Client: My target is the C-terminal domain of glutathione S-transferase omega-like 2 from Schizosaccharomyces pombe. The site is a mostly helical surface, and my binder has 91 residues.

Target: PSSLRTKIDELNDYFYDTVNNGVYKTGFATTAEAYEKNVRVVFQGLDRLEQVLKESKGPFLLGDHLTETDVRLYTTIVRFDPVYVQHFKCNIGTIRHNYPHINQWLKRLYWKHPAFHETTDFKHIKCHY

Starting binder: SREERRERNEEMREIFISDMEELRRLFEALARETLSEEEQRRLREKLERLMRRFEARLERAASGDEEALFAIHKEFEREFFRIFREFFGRR

Backbone model:
């Protein structure tokens, strides 16, 4: 149905703008004003993501089924603590210490779903940055 | 300075390519779990074509404004997930 797809698209656009792209905008900011604005937007996005996961009726963002929304966010969240906190100075907090529902969601995807485990290479992630 | 901008744009390009390649690998891993071999081959071909376009667009924009690089990333991220929906959205 188009109304469900519209809601998914709006959520994906919000998290793309705040989280997925926000880490890049923070890391590549060239002024203190841009950095401070951008880093706050990232953590506003993470606050919202934490609430969505806290309220989810299942193990995934939108409930019992893995969707593209989980896939989009996994790629940024898996890098957040090992890379973006230090390299891009996204450092108001960490997933591990400040976002328990995001942290649990991340660990479930990584450990319980072969595609995510098989394609996450922490040595490559850290080396590339 | 111009040198600093060039170095920053080069780093952005490398990171964007690397991160999108990791997304491609994740799509291919999901495909191995859920799609027929014919569908896997078609997905792989579409993702390879999209990656080549992405790299070419980033290369053409690398000497310009960094906001062009961000716009390219947004456009191609949307294209990657349009492909995701084509192969995984009706299952």
């Amino acid at each position: 149905p188009s109304s469900l797809r519209t809601k998914i698209d709006e959520l994906n656009d919000y998290f793309y703008d705040t989280v997925n792209n926000g880490v890049y905008k923070t890391g590549f900011a060239t002024t203190a004003e841009a950095y401070e604005k951008n880093v706050r937007v990232v953590f506003q996005g993470l606050d919202r993501l934490e609430q969505v996961l806290k309220e989810s009726k299942g193990p995934f963002l939108l409930g019992d089924h893995l969707t593209e929304t989980d896939v989009r966010l996994y790629t940024t969240i898996v890098r957040f603590d090992p890379v973006y906190v230090q390299h891009f100075k996204c450092n108001i907090g960490t997933i591990r210490h400040n976002y328990p529902h995001i942290n649990q969601w991340l660990k479930r995807l990584y450990w319980k779903h072969p595609a995510f485990h098989e394609t996450t290479d922490f040595k490559h992630i850290k080396c590339h940055y | 300075s111009r040198e600093e901008r060039r170095e920053r744009n080069e780093e952005m390009r490398e990171i964007f390519i690397s991160d999108m390649e990791e997304l491609r690998r994740l799509f291919e891993a999901l495909a191995r779990e859920t799609l027929s071999e014919e569908e896997q081959r078609r997905l792989r071909e579409k993702l390879e074509r999209l990656m080549r376009r992405f790299e070419a667009r980033l290369e053409r924009a690398a000497s310009g404004d960094e906001e062009a690089l961000f716009a390219i990333h947004k456009e191609f991220e949307r294209e990657f997930f349009r492909i995701f929906r084509e192969f995984f959205g009706r299952r």

Consultant: The binder meets that surface with its first and third helices. All structures and binding outcomes here are computed, with no confirming measurement. Each variant is compared with the parent sequence, the best design so far.

Client: Binder Glu11 touches target Phe28, Phe84 touches target Glu68 and Val71, and Arg85 pairs with target Asp9 and Glu68. Is binding worse or better with Glu11Asp/Phe84His/Arg85Glu?

Consultant: Far worse, by prediction. Asp11 keeps its contact, but His84 loses target Val71, and Glu85 trades both acidic partners for target Arg5. Lost packing and reversed charge may both contribute.

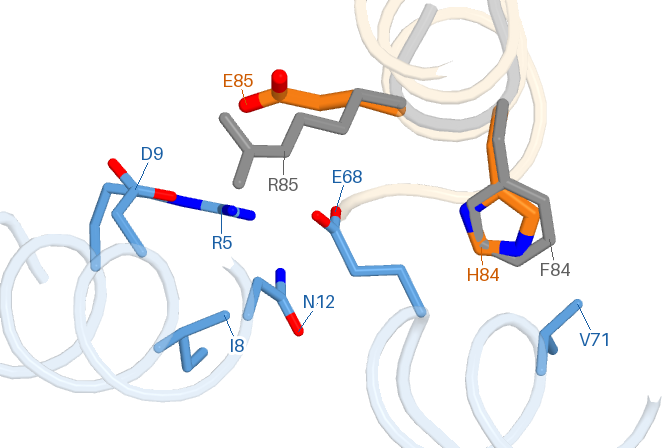
Arg85Glu/Phe84His near target Arg5, Asp9, Glu68 and Val71, with old side chains gray, new ones orange and target residues blue. The close-ups each come from a single predicted structure, whose polar contacts are dashed; the text follows the consensus of the predictions, so the two can differ.

Client: Binder Glu11 meets target Phe28, and Arg90 lies near target Arg5. Is Glu11Gln/Arg90Lys tolerated without loss of affinity?

Consultant: Yes, with predicted affinity about unchanged. Gln11 keeps the contact and Lys90 has no steady partner, so the like-charge encounter probably costs little.

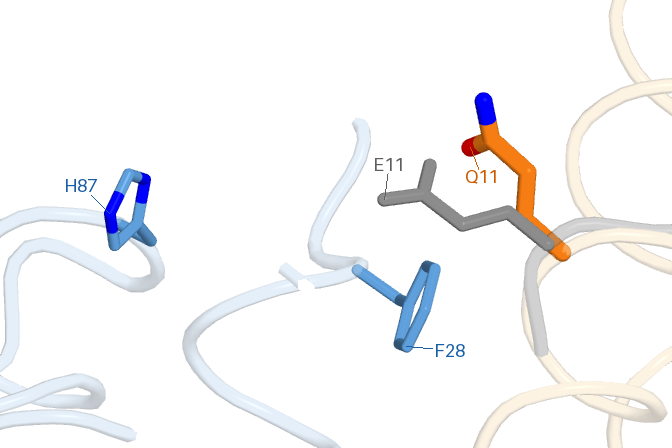
Glu11Gln beside target Phe28 and His87.

Client: Binder Leu23 grazes target Val71 and Thr75, while Phe84 and Arg85 meet target Glu68. Should Leu23Phe/Phe84Gln/Arg85Lys enhance or reduce affinity?

Consultant: Expect a large reduction. No reliable bound arrangement emerges, so contacts cannot explain it.

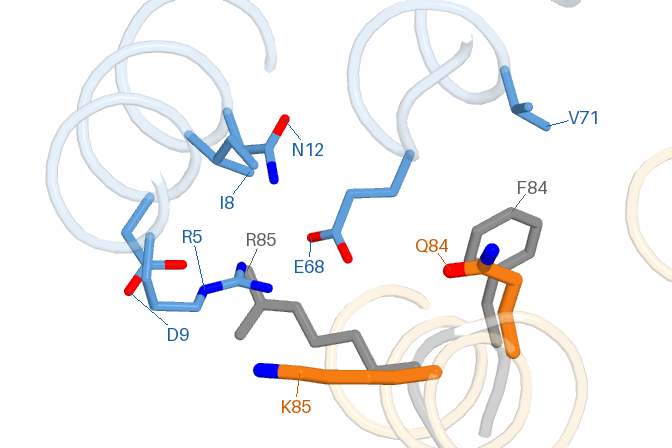
Arg85Lys/Phe84Gln near target Asp9, Glu68 and Val71.

Client: Binder Arg8 touches target Phe28 and Thr30, Glu22 pairs with target Arg79, and Leu26 meets target Ala115 and Phe116. Would I regret ordering Arg8Leu/Glu22Leu/Leu26Pro?

Consultant: Probably; predicted binding gets much worse. Leu8 loses target Thr30, Leu22 loses the salt bridge, and Pro26 meets target Phe116 and Thr119. Proline may also distort the first helix.

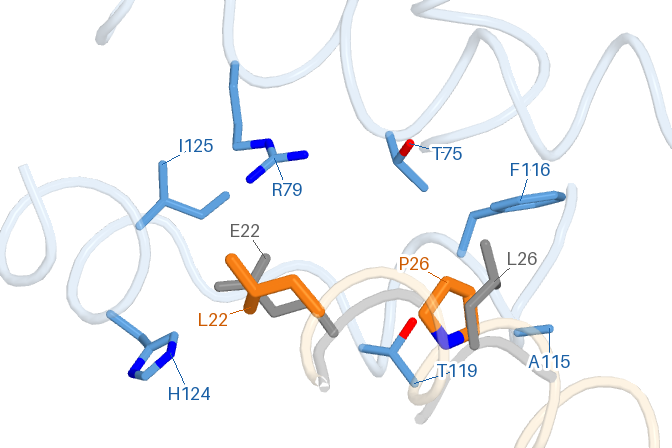
Leu26Pro/Glu22Leu near target Arg79, Phe116 and Thr119.

Client: Binder Ser18 skims target His124 and His128, and Arg85 pairs with target Asp9 and Glu68. Is binding worse or better with Ser18Gln/Arg85Lys?

Consultant: Neither, as modelled. Gln18 stays peripheral and Lys85 keeps the bridge to target Asp9, so lysine seems an adequate substitute.

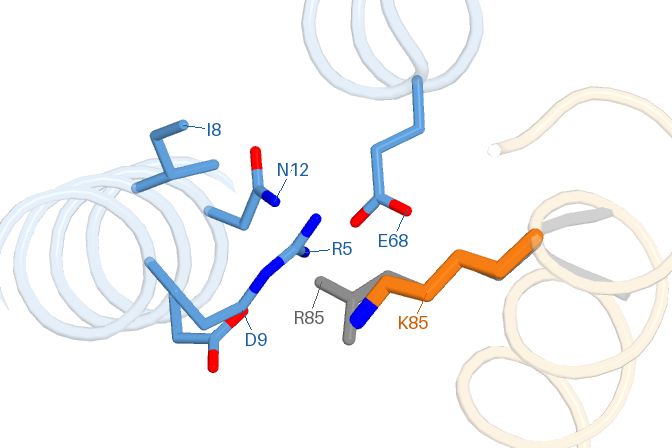
Arg85Lys near target Arg5, Asp9 and Glu68.

Client: Binder Glu22 pairs with target Arg79, Glu66 brushes target Phe28, and Arg90 neighbors target Arg5. Is Glu22Asp/Glu66Pro/Arg90Tyr tolerated?

Consultant: Yes, computed affinity is about the same. Asp22 preserves the bridge, Tyr90 rests against target Arg5, and Pro66 gives up a contact that is probably marginal.

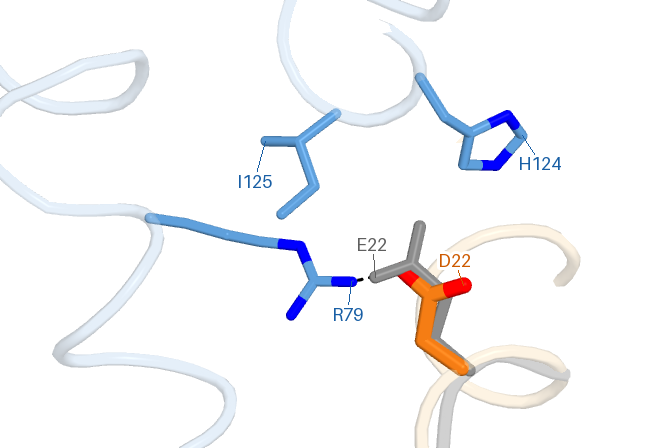
Glu22Asp beside target Arg79.

Client: Binder Ile15 sits among target Tyr24, Phe28, Phe88 and Tyr129; Glu77 meets target Tyr16 and Arg72; Phe84 covers target Glu68 and Val71. Is Ile15Tyr/Glu77Asp/Phe84Leu affinity-enhancing or affinity-reducing?

Consultant: Expected to be reducing. Tyr15 and Asp77 keep their partners, but Leu84 disengages and binder Phe81 loses target Val71. Thinner packing there is a plausible cause, though it isn't isolated.

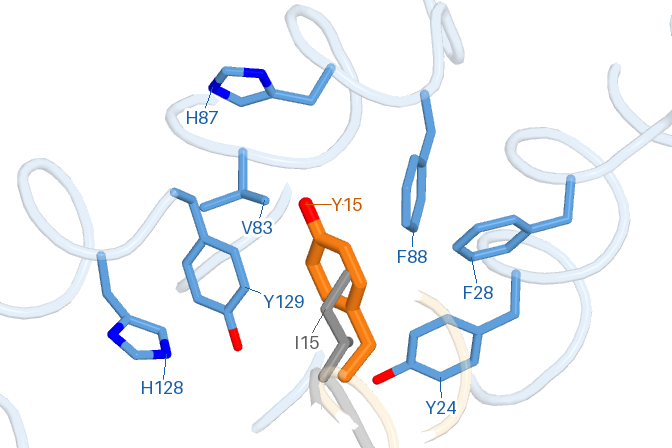
Ile15Tyr among target Tyr24, Phe28, Phe88 and Tyr129.

Client: Binder Glu33 hydrogen-bonds to the backbone of target Ala115, and Phe84 covers target Glu68 and Val71. Would I regret Glu33Leu/Phe84Tyr?

Consultant: Not really; predicted binding holds level. Leu33 lies against target Pro114 and Ala115, perhaps offsetting the lost hydrogen bond, and Tyr84 preserves the ring's contacts.

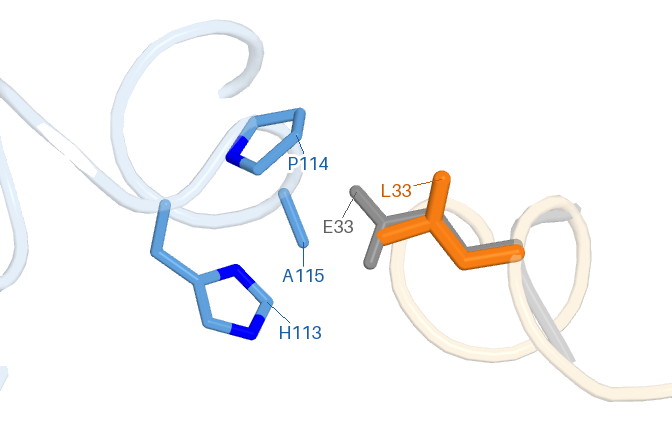
Glu33Leu beside target Pro114 and Ala115.

Client: Take those positions again, plus binder Phe27, which touches target Val71. Is binding worse or better with Phe27Met/Glu33Tyr/Phe84Tyr?

Consultant: Neither, by prediction. Met27 loses contact, while Tyr33 hydrogen-bonds to target Glu118 and Tyr84 adds target Thr67. Gains and losses may cancel.

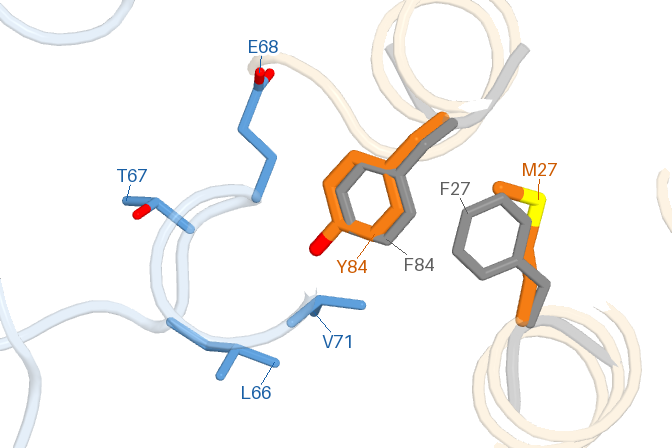
Phe84Tyr/Phe27Met near target Thr67, Glu68 and Val71.

Client: Binder Leu26 meets target Ala115 and Phe116, Phe70 covers target Tyr24 and Lys25, and Arg90 neighbors target Arg5. Is Leu26Met/Phe70Glu/Arg90Asn tolerated?

Consultant: No, predicted affinity falls sharply. Met26 reaches target Val71, Tyr74 and Thr75, Asn90 has no steady partner, and Glu70 only skims target Asn21 and Lys25. Losing the ring at 70 is my suspect, but the changes come together.

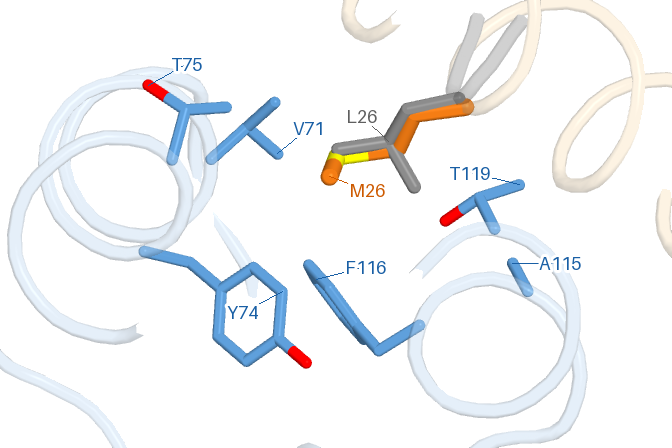
Leu26Met among target Val71, Tyr74, Thr75 and Phe116.

Client: Binder His73 hydrogen-bonds to target Tyr16, Glu77 pairs with target Arg72, and Arg85 with target Asp9 and Glu68. Should His73Val/Glu77Tyr/Arg85Gln enhance or reduce affinity?

Consultant: Neither is expected. Val73 nearly loses contact, but Tyr77 lies against target Tyr16 and Arg72 and hydrogen-bonds to target Asn20, while Gln85 hydrogen-bonds to target Glu68. These may compensate for the lost salt bridges.

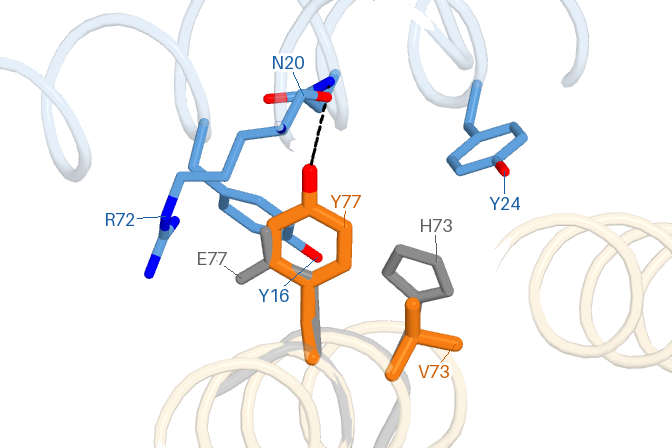
Glu77Tyr/His73Val near target Tyr16, Asn20 and Arg72.

Client: Binder Ile15 sits in the target's aromatic cluster, Lys74 meets target Tyr16 and Asp17, and Phe84 covers target Glu68 and Val71. Would I regret Ile15Tyr/Lys74Arg/Phe84Tyr?

Consultant: No, predicted binding improves, and this replaces the starting binder as the parent sequence. Both tyrosines keep the old partners, and Arg74 pairs with target Asp13. Fuller packing or that pairing may help, but Tyr15 also appears in a worse variant and Tyr84 in neutral ones, so no single change earns the credit.

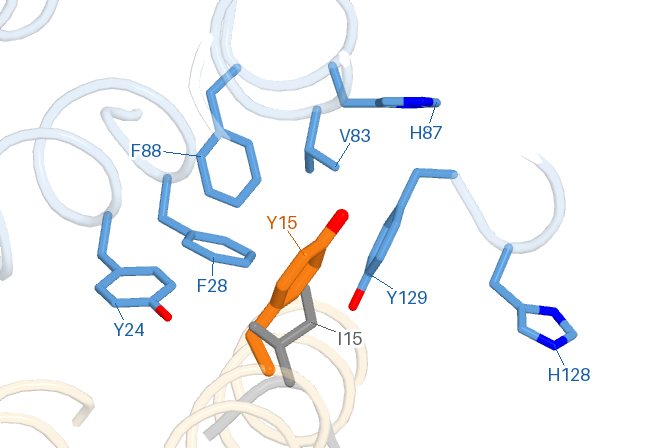
Ile15Tyr among target Tyr24, Phe28, Phe88 and Tyr129.

Client: Now binder Met12 touches target Phe28, Ser18 hydrogen-bonds to target Arg79, and Leu26 meets target Val71, Ala115 and Phe116. Is binding worse or better with Met12Phe/Ser18Val/Leu26Phe?

Consultant: Worse, as modelled. The phenylalanines find no new partners, and Val18 loses the hydrogen bond. That loss or the added bulk could be responsible.

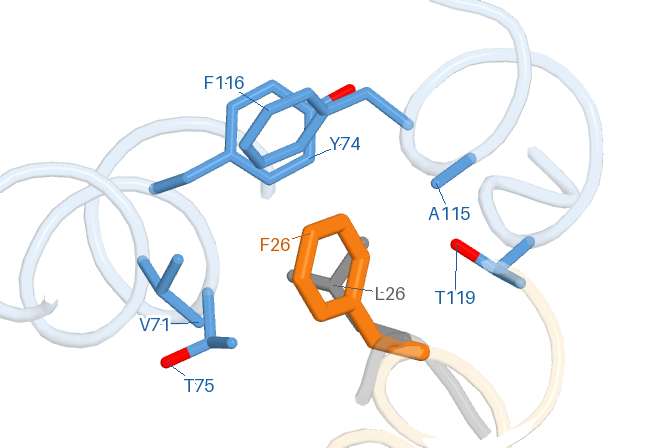
Leu26Phe near target Val71, Ala115 and Phe116.

Client: Binder Glu33 hydrogen-bonds to target Ala115, and Phe70 covers target Asn21, Tyr24 and Lys25. Is Glu33Tyr/Phe70Tyr tolerated?

Consultant: Yes, with predicted affinity essentially unchanged. Tyr33 hydrogen-bonds to target Glu118, and Tyr70 to the backbone of target Tyr24, apparently an even exchange.

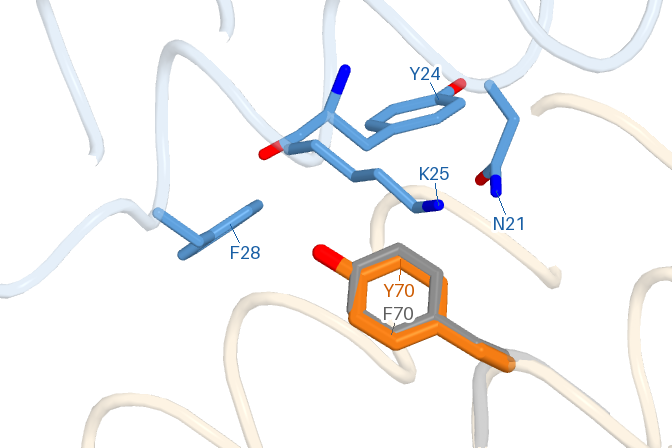
Phe70Tyr beside target Asn21, Tyr24 and Lys25.

Client: Binder Leu23 touches target Thr75, and Glu77 touches target Tyr16 and pairs with target Arg72. Is Leu23Arg/Glu77Phe affinity-enhancing or affinity-reducing?

Consultant: Expected to be enhancing, and it becomes the parent sequence. Arg23 hydrogen-bonds to target Thr76 and the backbone of target Arg72, while Phe77 lies against target Tyr16, Asn20 and Arg72. Arginine's reach and the ring's broad face together seem to outweigh the lost charge pairing.

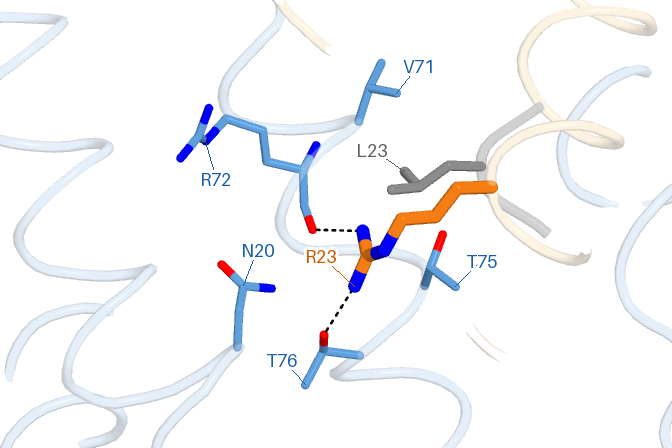
Leu23Arg near target Arg72, Thr75 and Thr76.

Client: Binder Phe54 and Arg91 lack steady target contacts, and Phe70 still covers target Asn21, Tyr24 and Lys25. Would I regret Phe54Ile/Phe70Tyr/Arg91Gln?

Consultant: Not really; computed binding is similar, so the parent sequence stays. Ile54 remains off the interface, Tyr70 hydrogen-bonds to target Tyr24's backbone, and Gln91's backbone to target Arg5. Binder Asp19 loses its bond to target Tyr24, possibly offsetting these gains.

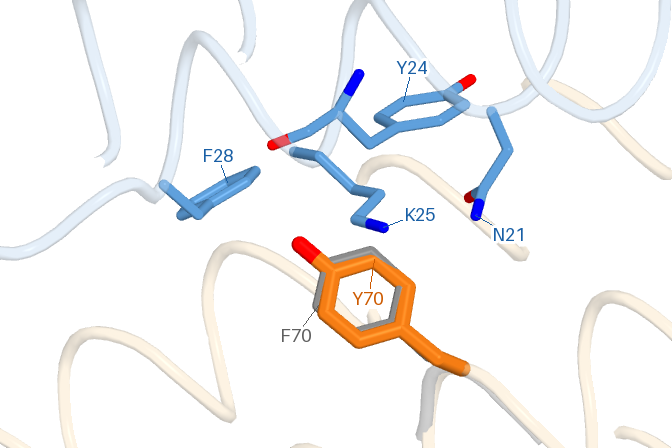
Phe70Tyr near target Asn21, Tyr24, Lys25 and Phe28.

Client: Which design is best overall?

Consultant: The one carrying Ile15Tyr/Leu23Arg/Lys74Arg/Glu77Phe/Phe84Tyr, predicted to bind better than the start, with a confidently modelled interface.

Final binder: SREERRERNEEMREYFISDMEERRRLFEALARETLSEEEQRRLREKLERLMRRFEARLERAASGDEEALFAIHREFFREFFRIYREFFGRR

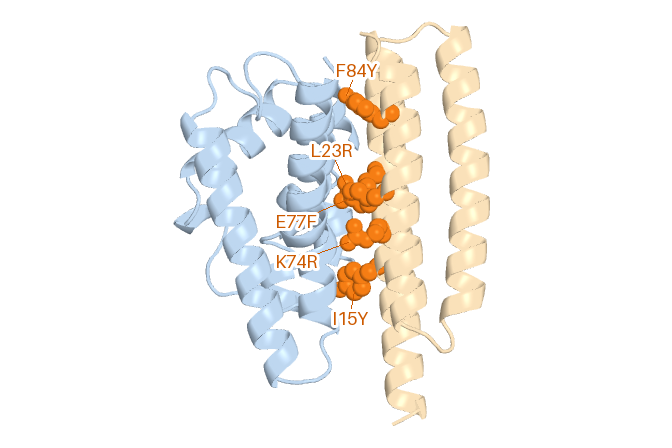
The final complex, with the target pale blue, the binder pale orange and the changed side chains as orange spheres.

Client: What does this target want from a binder?

Consultant: The predictions favor aromatic packing: binder Tyr15 against target Tyr24, Phe28 and Phe88; phenylalanine or tyrosine at 70 beside target Lys25; Phe77 against target Tyr16 and Arg72; and Phe81, with phenylalanine or tyrosine at 84, over target Glu68 and Val71.

Around these, they favor leucine at binder position 26 and a set of polar contacts: Ser18 to target Arg79, Arg23 to target Thr76, and Arg74 to the target's nearby aspartates. Binder position 85 accepts arginine, lysine or glutamine, while 33 and 90 are permissive.

They disfavor variants with histidine, glutamine or leucine at 84, glutamate at 70 or 85, or a replacement for Leu26, though each of those warnings rests on changes made in combination.